# Reading an Antibody Interface on a GDSL-Family Hydrolase

## The surface the binder covers

The binder covers a patch where a helix runs out into a glycine-rich loop, with a second loop alongside. The target is a GDSL-like lipase/acylhydrolase family protein from Streptomyces, a member of a family of ester-cleaving enzymes.

Target sequence: MTAPQADGVPAQLDALDRGTDLVTVTIGGNDIGFSTVLGTCVQLMSGNPGGTPCQTHYTGTGTDRITDAIAETGPKVAQVLRGIHRRAPHARVVVVGYPDLFPDDGVGCTSRSVPLAAGDFAWLRDKEKELNAMLARQARHSGARYVNTYTATVGHDLCKPTGERWIETFAPETPAAPVHPNAAGERAMATAVEGTLAHHGRHH

The helical part of the patch is Q43, L44, M45, S46 and G47. The chain continues through N48, P49, G50, G51 and T52, and the neighbouring loop supplies T110, S111, R112, P115, A118 and G119. The surface is mostly small or uncharged, with R112 as its one charged side chain.

The binder is an antibody Fv, numbered sequentially along each chain.

Starting design: VH: QVQLVQSGAEVKKPGSSVKVSCKASGYTFSSSAIHWVRQAPGQGLEWIGYILLIDGYTEYNQKFKDKATITADESTNTAYMELSSLRSEDTAVYYCARVYAGFEYWGQGTLVTVSS VL: DIQMTQSPSTLSASVGDRVTITCSASSSVRYLHWYQQKPGKAPKLLIYTTNKLESGVPARFSGSGSGTEFTLTISSLQPDDFATYYCHQDSNNPQTFGQGTKVEVK

Predicted complex (target, then binder):
Amino acid sequence: MTAPQADGVPAQLDALDRGTDLVTVTIGGNDIGFSTVLGTCVQLMSGNPGGTPCQTHYTGTGTDRITDAIAETGPKVAQVLRGIHRRAPHARVVVVGYPDLFPDDGVGCTSRSVPLAAGDFAWLRDKEKELNAMLARQARHSGARYVNTYTATVGHDLCKPTGERWIETFAPETPAAPVHPNAAGERAMATAVEGTLAHHGRHH
Amino acid sequence: QVQLVQSGAEVKKPGSSVKVSCKASGYTFSSSAIHWVRQAPGQGLEWIGYILLIDGYTEYNQKFKDKATITADESTNTAYMELSSLRSEDTAVYYCARVYAGFEYWGQGTLVTVSS
Amino acid sequence: DIQMTQSPSTLSASVGDRVTITCSASSSVRYLHWYQQKPGKAPKLLIYTTNKLESGVPARFSGSGSGTEFTLTISSLQPDDFATYYCHQDSNNPQTFGQGTKVEVK
Repeated sequence: MTAPQADGVPAQLDALDRGTDLVTVTIGGNDIGFSTVLGTCVQLMSGNPGGTPCQTHYTGTGTDRITDAIAETGPKVAQVLRGIHRRAPHARVVVVGYPDLFPDDGVGCTSRSVPLAAGDFAWLRDKEKELNAMLARQARHSGARYVNTYTATVGHDLCKPTGERWIETFAPETPAAPVHPNAAGERAMATAVEGTLAHHGRHH
Repeated sequence: QVQLVQSGAEVKKPGSSVKVSCKASGYTFSSSAIHWVRQAPGQGLEWIGYILLIDGYTEYNQKFKDKATITADESTNTAYMELSSLRSEDTAVYYCARVYAGFEYWGQGTLVTVSS
Repeated sequence: DIQMTQSPSTLSASVGDRVTITCSASSSVRYLHWYQQKPGKAPKLLIYTTNKLESGVPARFSGSGSGTEFTLTISSLQPDDFATYYCHQDSNNPQTFGQGTKVEVK
């Protein structure tokens, strides 16, 4: 059965019915403005390439505006999950987290293909971890399963060499979109989803 | 290819001002900053500051904040640096540079000589 | 401000020598860049982000280090390598350069 893939897209929910057995969903990234954040980081990098210009921009008012946006997105995720339950009350609902996009150790790889400031990699990693933590919490509160795709993809972030990375850079070498999983990344995420589904069905 | 072409050498009297230009050409991305670096005769390199071409944002080395004014014309991919109240110690070669990781592209340099 | 100190300030060497230049930062930096400059010319980027060779730079150049201590190595000095070398940090603004190391003919 198909599942909603985009944040806040009610028409995708209309495809669900009472016969739907499985719904997989990845949401929240658009609500926090992920593409806009990356675009801002790219624009600011060239003034202070070894520093944290993007983090400074988003935290300059005393709070982290991306952390705040993640918190504000929580209720929206909960609303989507309730909508899924209403339309497909017998389906297993699986919230799929985001894979490891940035180096887990926070060590950046600033270059022409990765035009992010060296100090901003750790901050971006932390924001991704915060997003995934919020998604896991909303899944738990809504009786949905959470699939951790982050851990399974550690070591394959966009800073890794060709052949080792599962996340494309800003200059993709495969058909995948910039800063999105390539074929290997998609397989790893699918394996994590399958493992969660198999494990969930084992006991009792 | 990316090139940075600077305006020609200047000879100025103390107390006057000078405006140096730096025109970028070639492939241009939205994350274009132009940095300014100076080198006094027989001396090392000093970073002055930068401007982001897309929105005109600037940051200066505090040493040069009252000496240099960096501006840009995004429509022509040209940055400018004006040096005011010139003194003999302002005599130097002034470079513009662009970055993705390190200063990959440098202008040819503009010699500014301040003498009576 | 992060101060960068190069050692030595001047180095006399012969073609074929292994040359090592060090750069010491007054506080930790994320990585370092190295430039070559010849008289009357703009600096030329050699090594970026500590250890990555810029396009067109010969493989005899290499960089290493972390934190506050970094090195540039020329494995076998060539006639084209007699020049002044600068290290550069951009971890904190104001960006700063080392004072330079002149590599000259022995």

In this first reference, heavy A33 and H35 hold S46, while heavy E104 and light E54 form salt bridges with R112. Light R30, Y31 and D90 line the glycine loop, and light N93 and Q95 reach the backbone of G47. Nothing here was measured in a laboratory: the structures are computed, and every effect is called from a structure prediction model's own judgement of the interface.

## The light chain along the glycine loop

The first candidate pairs heavy I54H, in CDR-H2, with light R30K, in CDR-L1. By the model's reckoning, it is a far weaker binder than the reference, which stays in place. Heavy H54 gains a hydrogen bond to target Q43, where I54 made little contact. Light K30 keeps the positive charge but loses R30's hydrogen bond to the backbone of G50 and its packing on G119. The visible losses are therefore on the light side, though the pair cannot be separated.

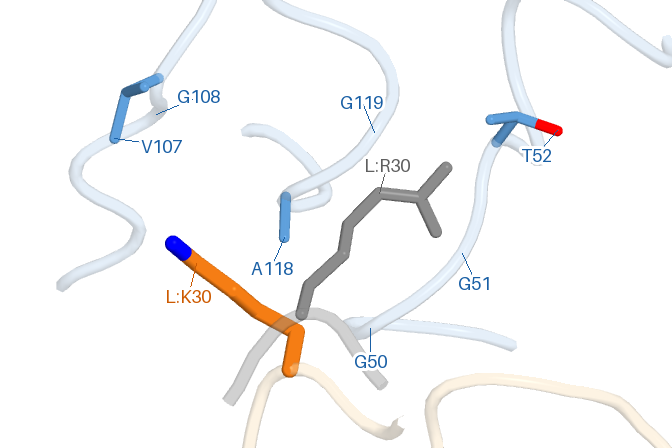
Light R30K beside target G50, A118 and G119, with the old side chain in gray, the new one in orange and the target residues in blue. Only one of the repeated predictions is pictured each time, with dashes for its possible hydrogen bonds; only those that persist from model to model count as bonds in the text.

Next come light Y31K, in CDR-L1, and light D90Y, in CDR-L3. Together they are likely a severe setback, and the reference is unchanged. Y31 packed on G50 and A118 and bonded to the backbone of P49; K31 finds no lasting contact. Y90 still packs on P49 but gives up both of D90's hydrogen bonds to G50. A plausible inference is that a charged, flexible lysine gains little from this nonpolar stretch, but the double change leaves the blame shared.

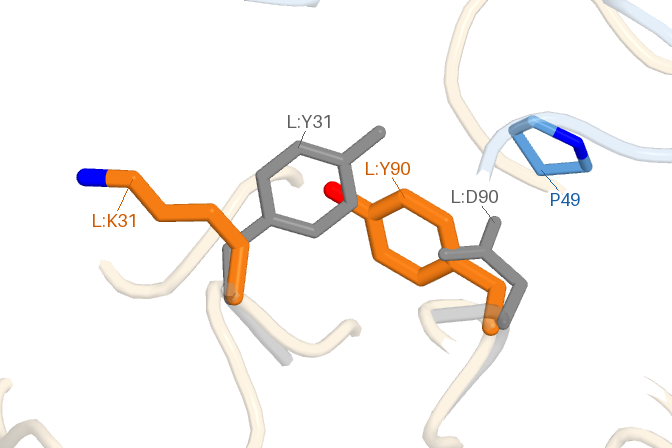
Light D90Y and Y31K near target P49, with the old binder laid onto the new pose.

Consider heavy Y100F, in CDR-H3, with light R30K. Relative to the reference, the predicted affinity of this binder is greatly lowered, so it is not adopted. Heavy F100 lacks tyrosine's hydroxyl yet packs on R112 as before. Light K30 again loses the G50 hydrogen bond and the G119 contact, and neighbouring Y31 trades its bond to the P49 backbone for one to G108. The contact losses again sit around light position 30, without proving that R30K alone is responsible.

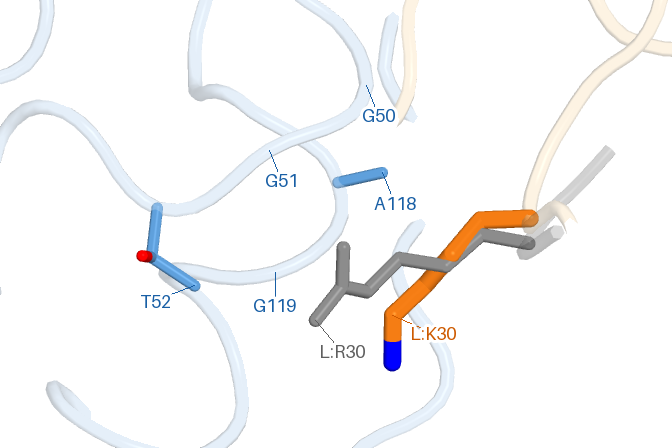
Light R30K beside target G50, G51, T52, A118 and G119.

Were the binder to take on light R30F and light N93G, the expected result would be a loss of binding; the reference stands. F30 still packs on A118 and G119 but cannot replace arginine's hydrogen bond to G50. In CDR-L3, G93 has no side chain with which to keep N93's bond to the G47 backbone or its packing on N48. The heavy E104 salt bridge with R112 also disappears. Lost polar contacts may explain the decline, but they come from both substitutions.

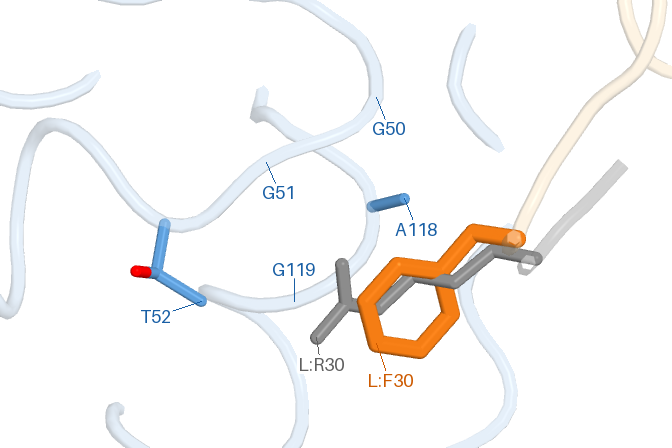
Light R30F beside target G50, G51, T52, A118 and G119.

## The helix end and the turn after it

Heavy Y50R, in CDR-H2, compared with the reference, is predicted to preserve affinity for the target, and the reference is kept. Y50 packed on G47; R50 instead hydrogen-bonds to the backbone of S46. The whole pose shifts: heavy A33 and H35 let go of S46, while heavy S30, S31 and L52 gain contacts with Q43. The likely reading is an exchange of one set of helix contacts for another.

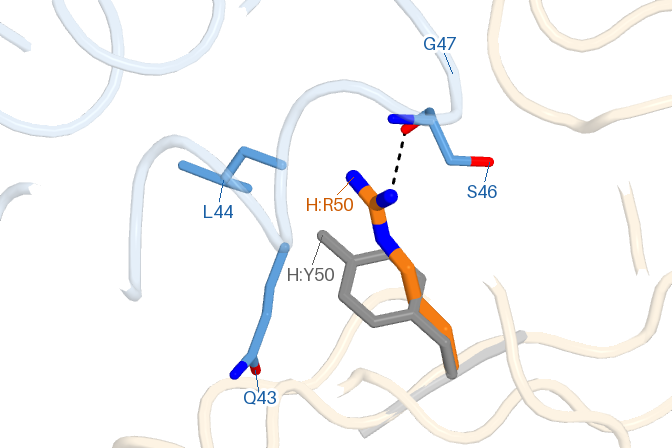
Heavy Y50R near target Q43, L44, S46 and G47, with the old binder laid onto the new pose.

Light Y31P is tried alone. Against the target, this candidate is predicted to perform worse than the reference, which remains. P31 still packs on G50 and A118 but loses the hydrogen bond to P49, and neighbouring R30 loses all its listed contacts. Proline restricts the backbone, so it may disturb the loop that carries R30; that is an inference.

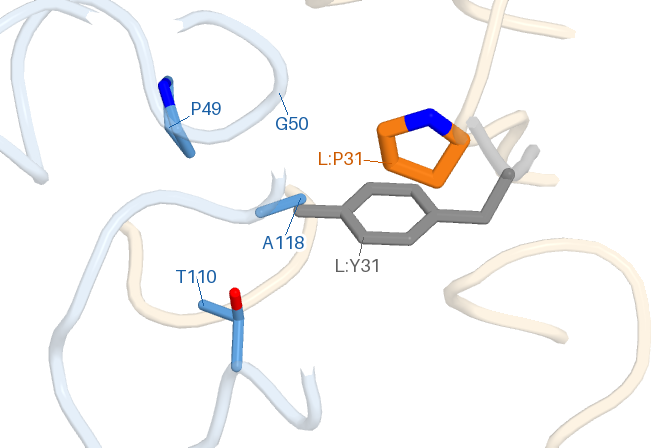
Light Y31P beside target P49, G50, T110 and A118.

## The loop around R112

Heavy I54F and heavy G102L are introduced together. By the model's reckoning, this variant is a stronger binder than the reference, and both substitutions are carried forward. In CDR-H2, F54 packs on Q43, which I54 scarcely reached. In CDR-H3, G102 had no steady contact, whereas L102 packs on P49, T110 and S111, and its backbone hydrogen-bonds to R112. Added nonpolar bulk probably fills space at both sites, though neither is isolated.

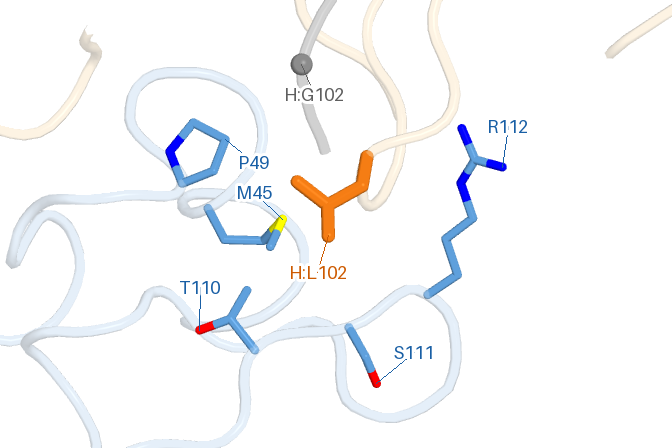
Heavy G102L among target M45, P49, T110, S111 and R112, with the old binder laid onto the new pose.

Heavy E104D, also in CDR-H3, is likely a wash, so E104 stays. In the new reference E104 has no lasting contact, while the shorter D104 forms a salt bridge with R112. The predicted gain in contact brings no predicted gain in affinity, perhaps because light E54 already offers R112 a negative charge.

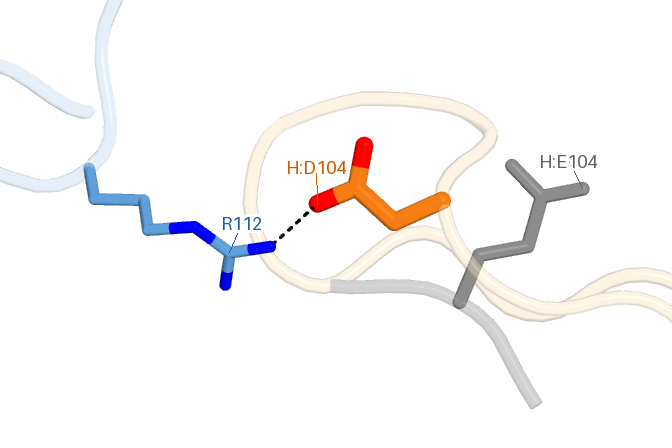
Heavy E104D facing target R112.

## The light loops over P49 and G50

Consider light Y31G with light S91A. Relative to the reference, the predicted affinity of this binder is lowered, and neither substitution is kept. Y31 packed on T110 and A118; G31 touches nothing steadily. In CDR-L3, A91 packs on G50, which S91 only grazed. The missing side chain at 31 is the only listed loss, so it is the likelier cause, though not an isolated one.

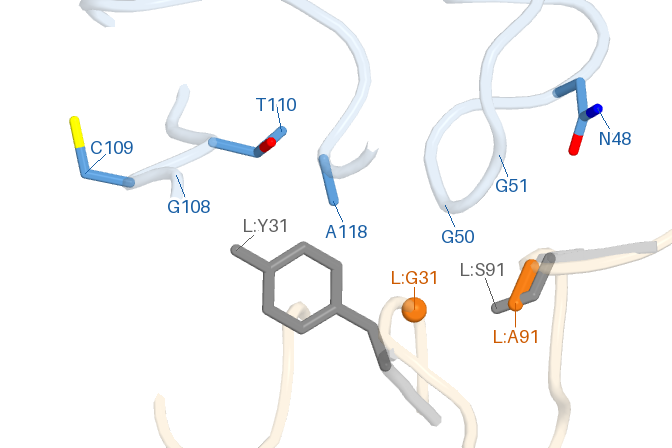
Light Y31G and S91A near target N48, G50, G51, T110 and A118.

Were the binder to take on light L32V and light S91Q, the expected result would be an improvement in binding, and the pair enters the reference. Position 32, in CDR-L1, has no steady target contact before or after. Q91 is longer than serine and packs on G50, while Y31 moves its packing from A118 to P49. The extra reach of Q91 is a reasonable explanation, but L32V could contribute indirectly.

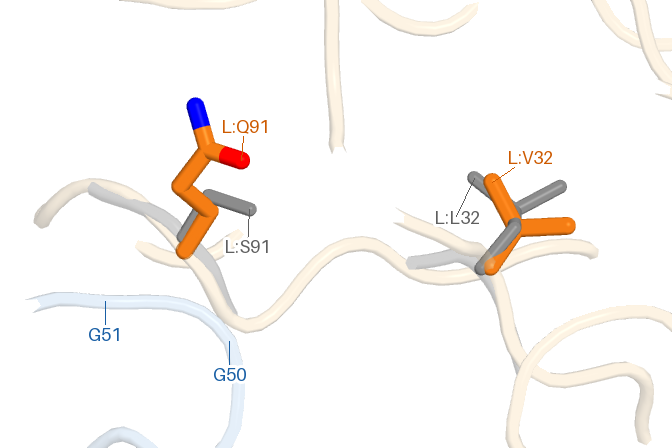
Light S91Q and L32V near target G50 and G51.

Heavy F54M with light R30G, compared with the reference, is predicted to preserve affinity for the target; the reference is retained. M54, like F54, packs on Q43 and L44. G30 loses R30's hydrogen bond to G50 and its packing on A118, yet no overall penalty follows. Gains elsewhere, including heavy L102 on M45, may compensate. Losing the G50 bond therefore cannot by itself explain the earlier declines at light position 30.

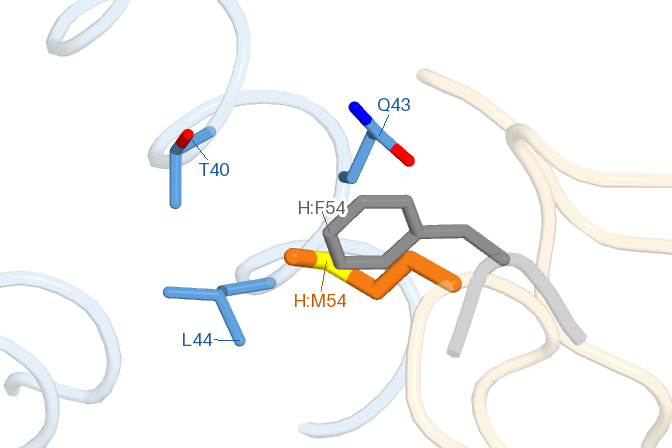
Heavy F54M beside target T40, Q43 and L44.

Light Y31I returns to CDR-L1 as a single substitution. Against the target, this candidate is predicted to perform better than the reference, and it becomes the new one. Y31 hydrogen-bonded to the backbone of P49 and G50 and packed on both; I31 keeps only the packing. Heavy L102 gains M45 and R112, and light T49 gains T110. A compact nonpolar side chain seems to suit this spot, even at the cost of hydrogen bonds.

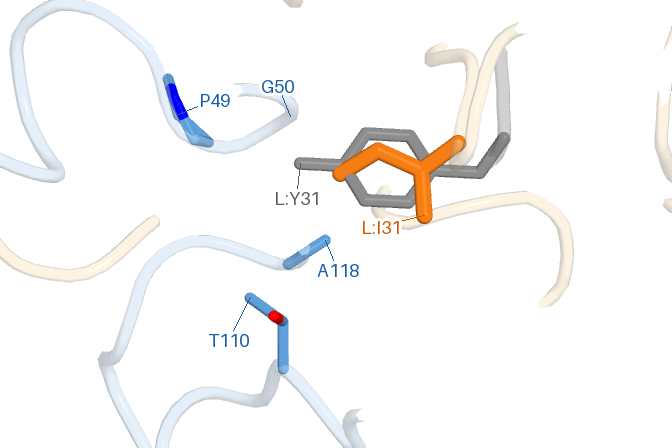
Light Y31I beside target P49, G50, T110 and A118.

## From S46 across to R112

Heavy H35Y, in CDR-H1, joins heavy Y50H. By the model's reckoning, this variant is as good a binder as the reference, which is left as it was. Y35 bonds to the backbone of both S46 and G47, where H35 reached only S46. H50 still packs on G47 but loses Y50's contacts with N48. One gain and one loss may roughly cancel.

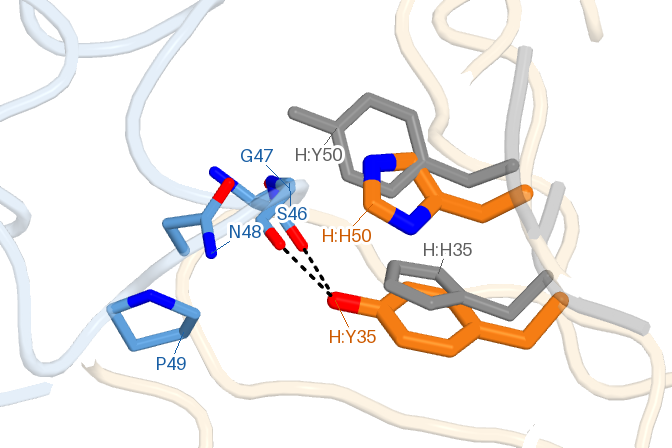
Heavy H35Y and Y50H around target S46, G47, N48 and P49.

Heavy A101S, in CDR-H3, is likely a wash, and A101 is kept. The backbone hydrogen bond to S46 survives, as it does not depend on the side chain, while packing on P115 is lost. That packing probably contributes little.

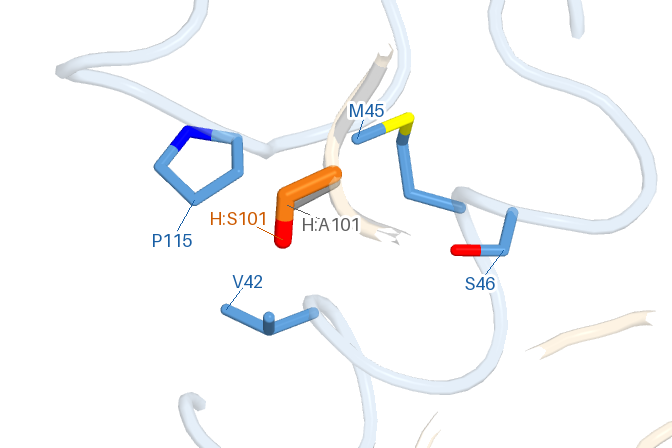
Heavy A101S near target V42, M45, S46 and P115.

Consider heavy Y100I with light Y48H, a framework position. Relative to the reference, the predicted affinity of this binder is lowered, so both tyrosines stay. Position 100 scarcely meets S46 in either form. H48 replaces Y48's packing on R112 with a hydrogen bond. Heavy V99 and A101 lose their backbone bonds to S46, and only A33 gains one. The contacts do not show which substitution causes this.

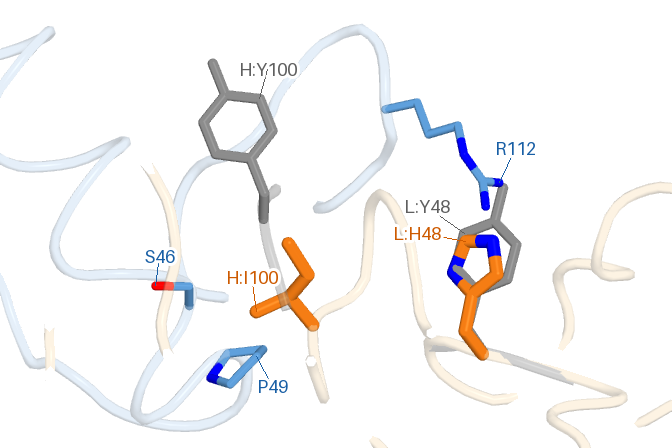
Heavy Y100I and light Y48H near target S46, P49 and R112, with the old binder laid onto the new pose.

Were the binder to take on light D90H, the expected result would be no change in binding; D90 remains. H90 still packs on P49 and hydrogen-bonds to the backbone of G50, although contacts with N48 are lost. A negative charge therefore seems unnecessary here.

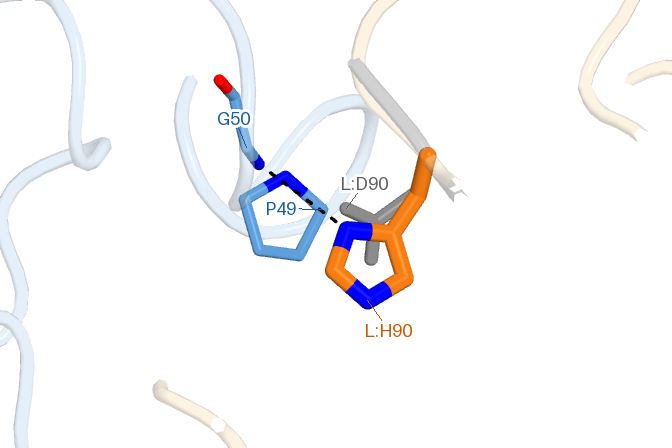
Light D90H beside target P49 and G50.

Heavy L102I with light R30Y, compared with the reference, is predicted to reduce affinity for the target, and is set aside. L102 packed on M45, P49, T110, S111 and R112; I102 keeps only S111 and loses the backbone bond to R112. Y30 holds A118 and G119 but not the G50 bond. Isoleucine matches leucine in size but not in shape, which may explain the poorer fit, though R30Y is not excluded.

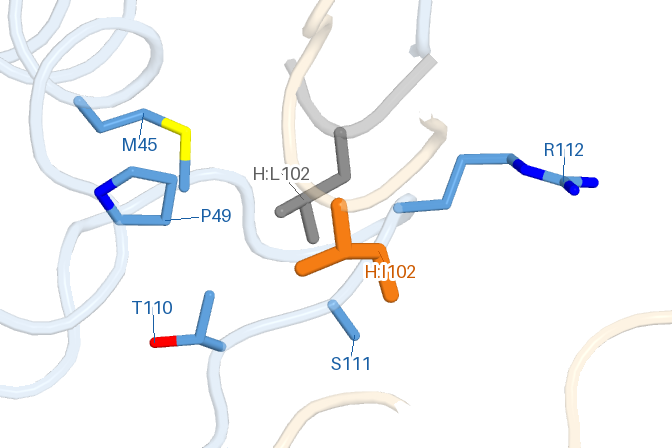
Heavy L102I among target M45, P49, T110, S111 and R112.

The overall best is thus the reference set by light Y31I. It carries heavy I54F and G102L with light Y31I, L32V and S91Q, and is predicted to bind far more strongly than the starting design.

Final design: VH: QVQLVQSGAEVKKPGSSVKVSCKASGYTFSSSAIHWVRQAPGQGLEWIGYILLFDGYTEYNQKFKDKATITADESTNTAYMELSSLRSEDTAVYYCARVYALFEYWGQGTLVTVSS VL: DIQMTQSPSTLSASVGDRVTITCSASSSVRIVHWYQQKPGKAPKLLIYTTNKLESGVPARFSGSGSGTEFTLTISSLQPDDFATYYCHQDQNNPQTFGQGTKVEVK

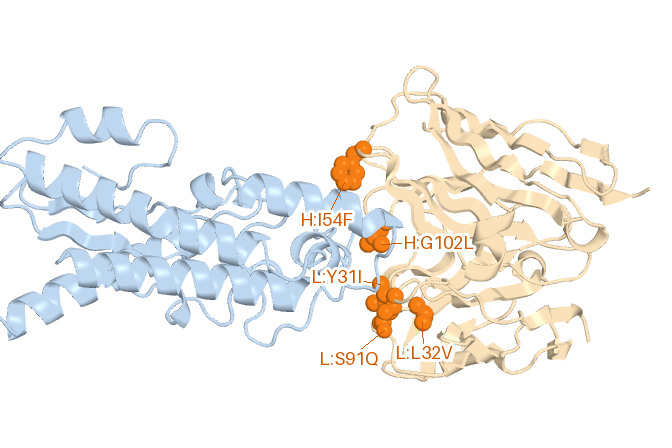
The whole final complex, with the target in pale blue, the binder in pale orange and the side chains that differ from the start as orange spheres.

## What this target wants from a binder

The predictions favor nonpolar side chains that fill the space between the helix and the two loops. Heavy 102 is central: leucine there reaches M45, P49, T110, S111 and R112, and the predictions favor it over glycine or isoleucine, although each comparison included another substitution. Heavy 54 favors a nonpolar side chain over Q43 and L44, with phenylalanine and methionine both plausible.

Light 31 gives the clearest lesson, since isoleucine and proline were each tried alone. It favors compact, nonpolar isoleucine against P49 and G50; proline is best avoided, and lysine and glycine also look poor, though those two were tested only in pairs. Light 91 appears to favor glutamine's reach to G50.

Other positions are more forgiving. Heavy 50 accepts arginine, heavy 101 accepts serine, and light 90 accepts histidine, which keeps the bond to G50. Light 30 remains uncertain: lysine, phenylalanine and tyrosine all appeared in weaker pairs, yet glycine appeared in a neutral one, so keeping arginine is the cautious choice.

For R112, light E54 supplies a salt bridge in both the first and final designs, and a second from heavy 104 brings no predicted benefit. More broadly, the predictions advise against counting contacts alone: a new polar bond helps little if the packing around it suffers.